Interviewer: The target is an iron-only hydrogenase system regulator from Pelotomaculum, possibly one domain of it: MEKHVCIIGILVNQKSENAPKVQQILTKYGSLILLRSGIPYSKCDRGIINLTVEATPDELDCMTKELSSITDIISKSMILANDANQLQICSL

The starting design is a minibinder: DNFLWSFADVLDFIRSTHKRLGRPQEVEIYPDEESKLEFLIIRIKKNEDGSYNVIAIYKTKGEEPKKKPVKLKSLEDLFEFLDDLFEELFQ

Where do they meet?

Designer: All structures and binding outcomes here are computational predictions, not measurements. The binder's first strand pairs with the target strand spanning L34 to G38. Its first helix lies against target Q23 and G30, and its N-terminal loop reaches target Q14, P40 and I49. Binder R20 and R23 form salt bridges with target E54.

Interviewer: What happens with T17→L, R23→N and I29→H?

Designer: This mutant scores far below the start, which remains the running best. It has no reliable pose. In the start, binder T17 rests on target G30, R23 pairs with target E54, and I29 grazes target G38. Asparagine cannot keep the salt bridge, but the other mutations may contribute too.

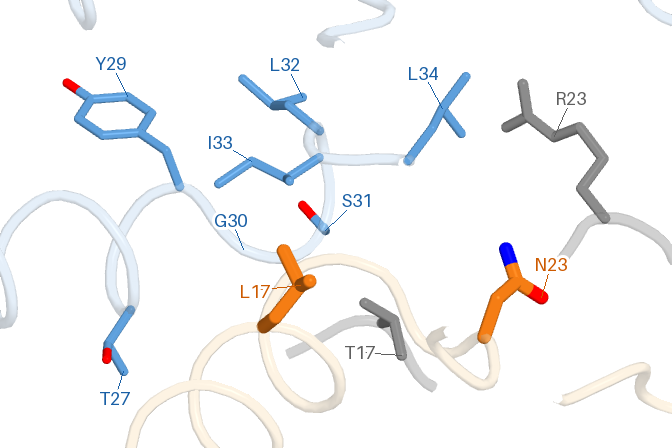
T17→L and R23→N overlaid on the earlier pose near target G30, S31 and L34, with old side chains gray, new ones orange and target residues blue. Dashes in these pictures mark polar contacts in a single prediction; the discussion ignores those that don't recur across predictions.

Interviewer: And L4→F with R23→L?

Designer: Computed binding goes down sharply, again without a dependable pose. Binder L4 normally packs against target I49 and hydrogen-bonds through its backbone to target Q23. Phenylalanine may fit poorly there, while leucine at 23 removes the charge facing target E54.

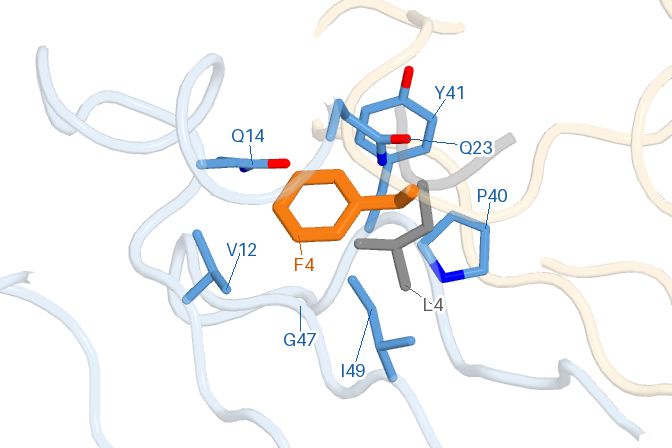
L4→F near target Q14, P40 and I49.

Interviewer: How about Q25→L and S35→A?

Designer: The pair is predicted to be advantageous and becomes the running best. Binder Q25, on the first strand, only brushes target G30, I33 and L34, whereas leucine packs against L34. That hydrophobic match is a plausible cause, though S35→A, in a loop without lasting target contact, is not tested separately.

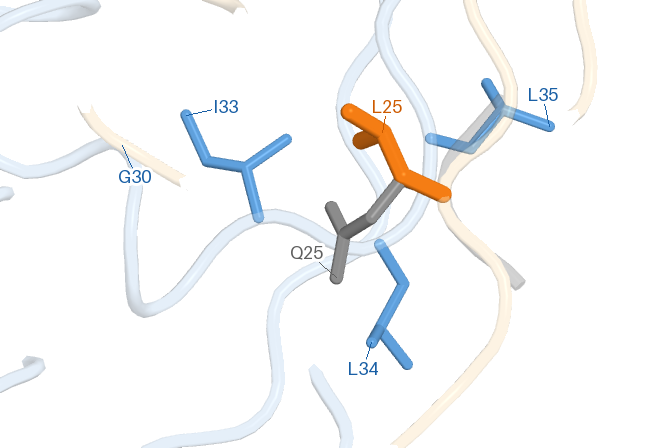
Q25→L beside target I33, L34 and L35.

Interviewer: What about S16→T, P24→M and E28→W?

Designer: They are expected to hurt, so the running best stays. Threonine at helix position 16 still touches target T27 but loses serine's hydrogen bond to its backbone. Tryptophan at 28 keeps the strand pairing and adds packing on target L35, yet gives up the hydrogen bond to target S37. Loop position 24 only skims target L34 either way, and binder L4 leaves target G47. The added bulk seems a poor trade for the hydrogen bonds.

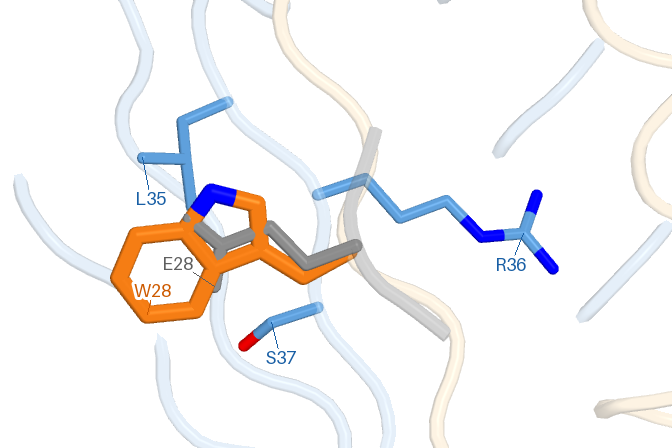
E28→W beside target L35, R36 and S37.

Interviewer: What do F3→I, D12→T and R20→S do?

Designer: Computed binding goes down, and none is kept. Binder I3 engages more than F3 does, packing on target Q14 and A19 and bonding through its backbone to target Q23. Position 12 stays marginal at target T27. Serine at 20 removes a positive charge near target K3 but largely withdraws from target S31. Binder L25 also loses target L34, though W5, F13 and E28 gain contacts. These mixed changes single out no cause.

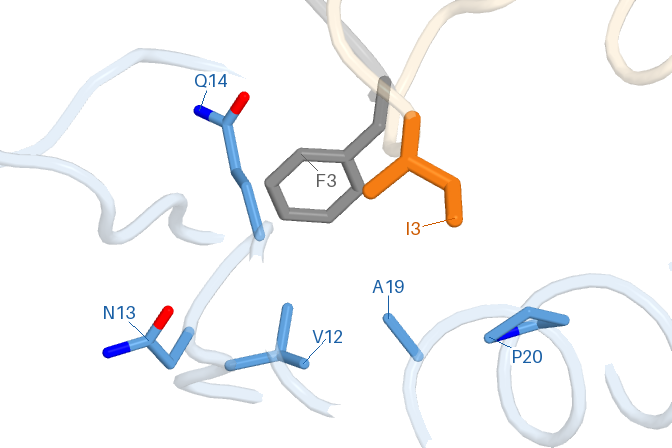
F3→I near target Q14 and A19.

Interviewer: And D12→E, E26→R and P31→G?

Designer: This mutant scores above the running best and replaces it. The mutated positions keep their contacts: 12 grazes target T27, 31 grazes target P40, and 26 pairs with the backbone of target L34 and R36 while packing on L35. Elsewhere, binder R20 moves away from target K3 and hydrogen-bonds to the backbone of target I33. Binder F13 gains target L26 and E28 gains target L35, while W5 loses target G38 and L25 loses target L34. A small resettling of the interface may explain the gain.

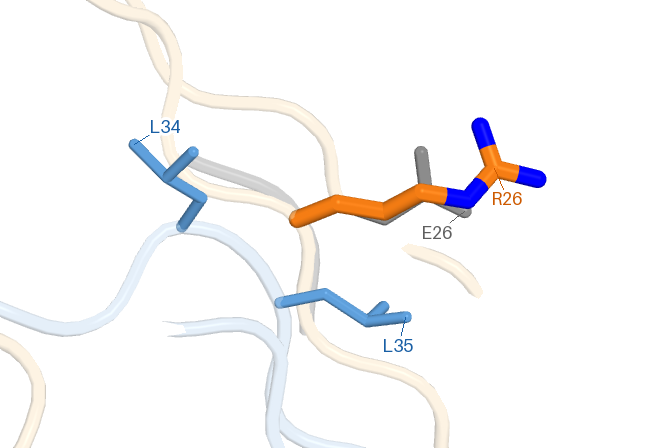
E26→R beside target L34 and L35.

Interviewer: How does S16→A with V27→I fare?

Designer: It is predicted to be very damaging. Alanine has no hydroxyl for the backbone of target T27 and now hardly reaches that residue. Strand position 27 has only glancing contact with target R36 before and after, so the lost hydrogen bond is the visible suspect.

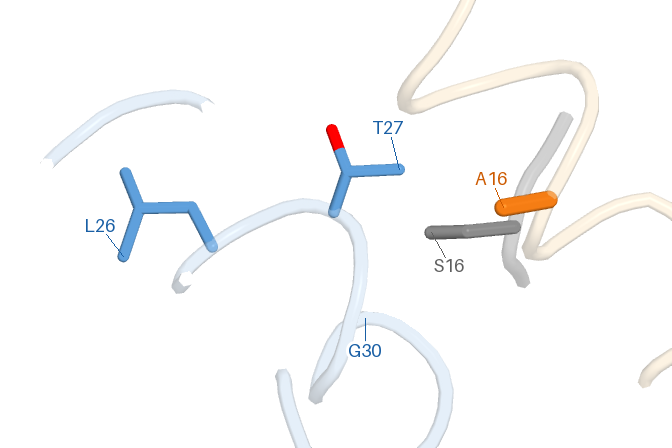
S16→A near target L26, T27 and G30.

Interviewer: And S16→A with E48→K?

Designer: That is computed to be unfavorable, though less severely. Binder A16 packs on target T27 without the hydrogen bond. Loop position 48 has no stable target contact, and binder R23 gains a hydrogen bond to the backbone of target S31.

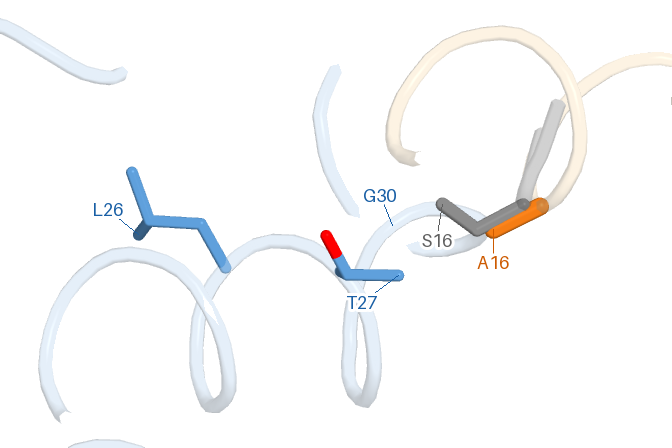
S16→A facing target T27, with L26 and G30 nearby.

Interviewer: What if S16→A comes with E87→S?

Designer: Computed binding goes down steeply. Binder A16 scarcely meets target T27, and position 87, in the second helix, has no lasting target contact. Binder D32 gains a hydrogen bond to the backbone of target S42. Every mutant replacing S16 loses its hydrogen bond and scores lower, suggesting that the bond matters, although the partner mutations vary.

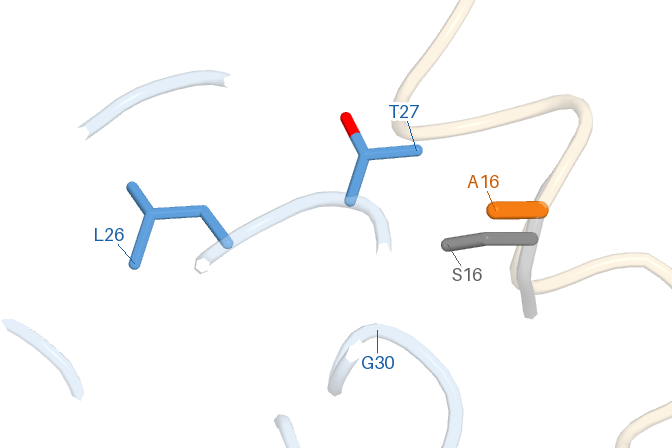
S16→A with target L26, T27 and G30.

Interviewer: What about V10→E, T17→A and K36→G?

Designer: They are expected to hurt badly. Binder V10, in the first helix, has no steady target contact, while glutamate forms a salt bridge with target R36. Alanine at 17 still rests on target G30, and loop position 36 stays off the interface. Binder W5 regains target G38, but Y30 loses target I39 and D32 loses target P40 and S42. The far end of the strand seems to loosen despite the new salt bridge.

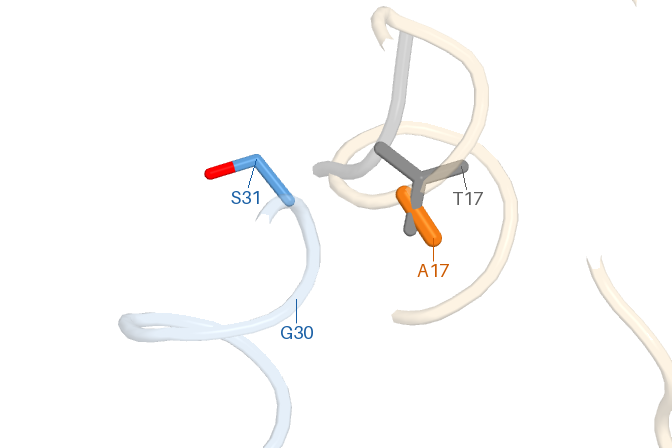
T17→A beside target G30 and S31.

Interviewer: And V10→E with I29→N?

Designer: This scores far below the running best, with no trustworthy pose. Binder V10 and I29 offer the target little beyond I29 brushing target G38. They may instead support the binder's own hydrophobic core, which polar replacements would disturb.

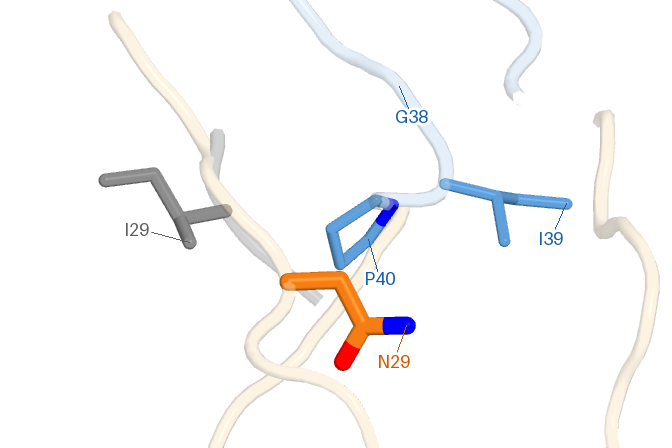
I29→N near target G38, I39 and P40.

Interviewer: How about D9→E, V27→I and I29→N?

Designer: The combination is computed to be strongly unfavorable, and its placement is uncertain. In the running best, binder D9 packs on target Q23, and V27 and I29 lightly touch target R36 and G38. The first two mutations are conservative, while the third makes a hydrophobic position polar.

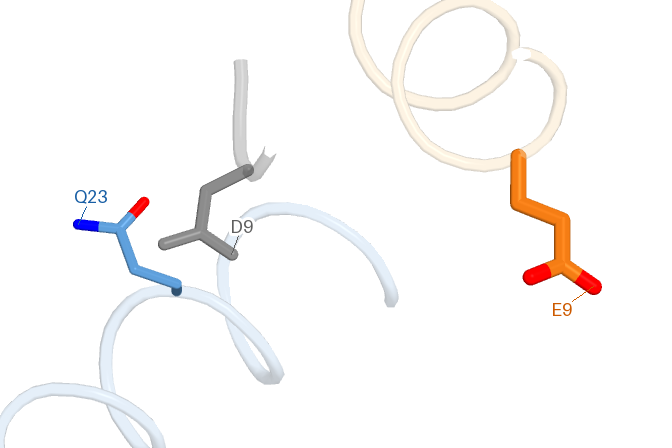
D9→E overlaid on the earlier pose beside target Q23.

Interviewer: And just V27→I and I29→N?

Designer: Computed binding again goes down sharply, with no convincing pose, so the drop does not require D9→E. The light contacts with target R36 and G38 explain little. Both histidine and asparagine at binder position 29 accompany unresolved poses, which fits a structural role for isoleucine.

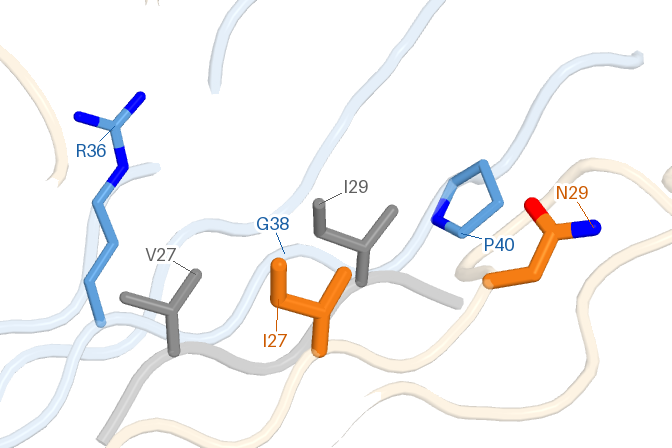
V27→I and I29→N overlaid on the earlier pose near target R36, G38 and P40.

Interviewer: What does D9→E do with T17→A?

Designer: The pair is expected to help and becomes the running best. Binder E9 still packs on target Q23, and A17 on target G30. Elsewhere, binder D1 gains a backbone hydrogen bond to target S42, L4 gains target Q14, and R23 packs against target E54. A small side chain facing glycine may let the helix settle closer, but neither mutation is isolated. Both also appear in much poorer mutants, so their partners matter.

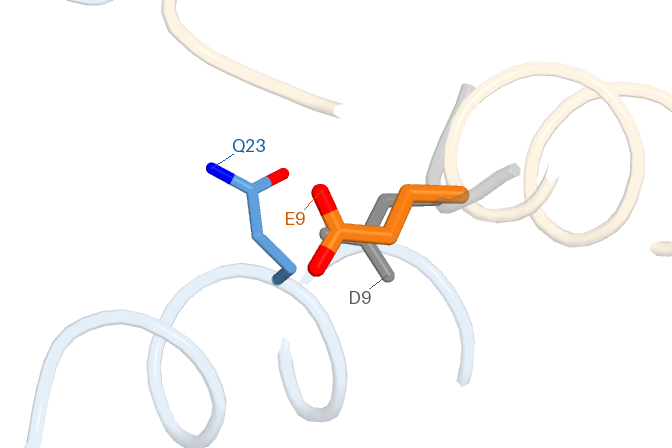
D9→E beside target Q23.

Interviewer: And F7→K with S74→N?

Designer: They are predicted to be tolerated, with essentially no change, and the running best stays. Neither helix position 7 nor loop position 74 has sustained target contact. Binder D1 loses its bond to target S42, which suggests that bond is dispensable.

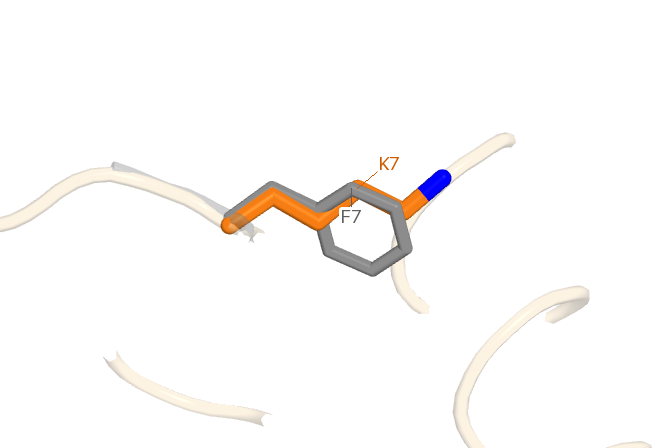
F7→K, with no target residue close enough to be drawn.

Interviewer: What about V10→E with V27→I?

Designer: This is predicted to be highly damaging. Binder E10 again forms a salt bridge with target R36, which I27 only skims. Meanwhile binder D1 loses target S42, L4 loses target P40, and R23 loses a hydrogen bond to target Q88. Every mutant with E10 scores far lower, perhaps because losing valine or accommodating the charge costs more than the salt bridge repays.

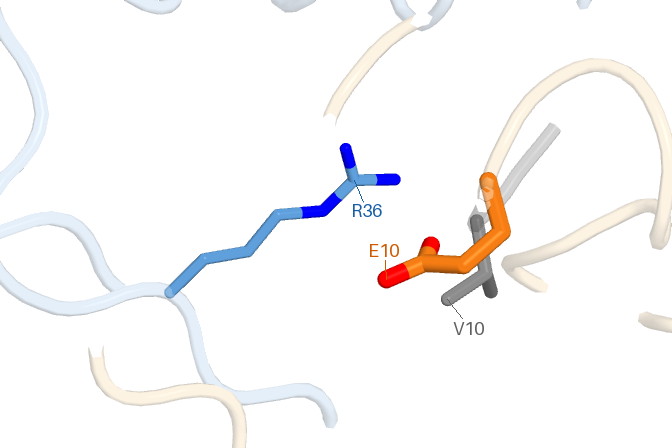
V10→E near target R36.

Interviewer: And V27→I with D77→E?

Designer: Computed binding stays about level, and the running best is retained. Position 27 still grazes target R36, and 77, in the second helix, has no steady target contact. Isoleucine at 27 is therefore acceptable here, which points toward its partners S16→A, V10→E and I29→N in the earlier drops.

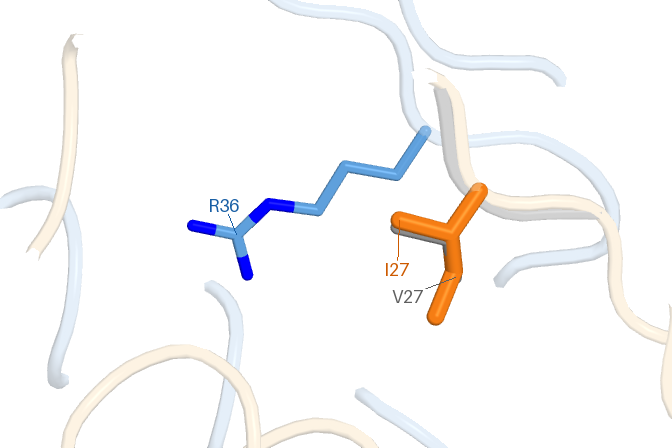
V27→I near target R36.

Interviewer: Which design is best overall?

Designer: The one carrying D9→E, D12→E, T17→A, Q25→L, E26→R, P31→G and S35→A. It scores far above the start and has a confidently predicted interface: DNFLWSFAEVLEFIRSAHKRLGRPLRVEIYGDEEAKLEFLIIRIKKNEDGSYNVIAIYKTKGEEPKKKPVKLKSLEDLFEFLDDLFEELFQ

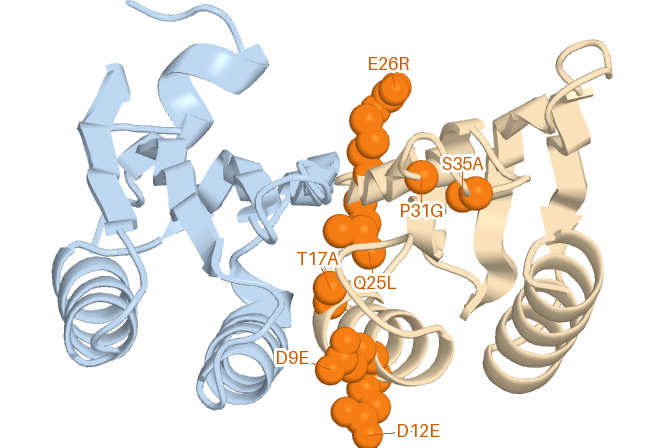
The final complex, with the target pale blue, the binder pale orange and side chains that differ from the start as orange spheres.

Interviewer: What does this target want from a binder?

Designer: The predictions favor a strand whose positions 26, 28 and 30 pair with the backbone of target L34, R36 and G38. Binder E28 and D32 add side-chain hydrogen bonds to target S37 and S42. Hydrophobic side chains cover the neighboring surface: binder L4 around target P40, W5 against target I49, and F13 against target L26 and I33.

They also favor serine at 16 for the backbone of target T27, a small residue at 17 facing target G30, arginine at 20 for the backbone of target S31 and I33, and arginine at 23 for target E54 and Q88. Avoid trading these polar contacts for bulk, and keep positions 10 and 29 hydrophobic, even when a salt bridge to target R36 is within reach. Because the mutations come in groups, these preferences remain inferences.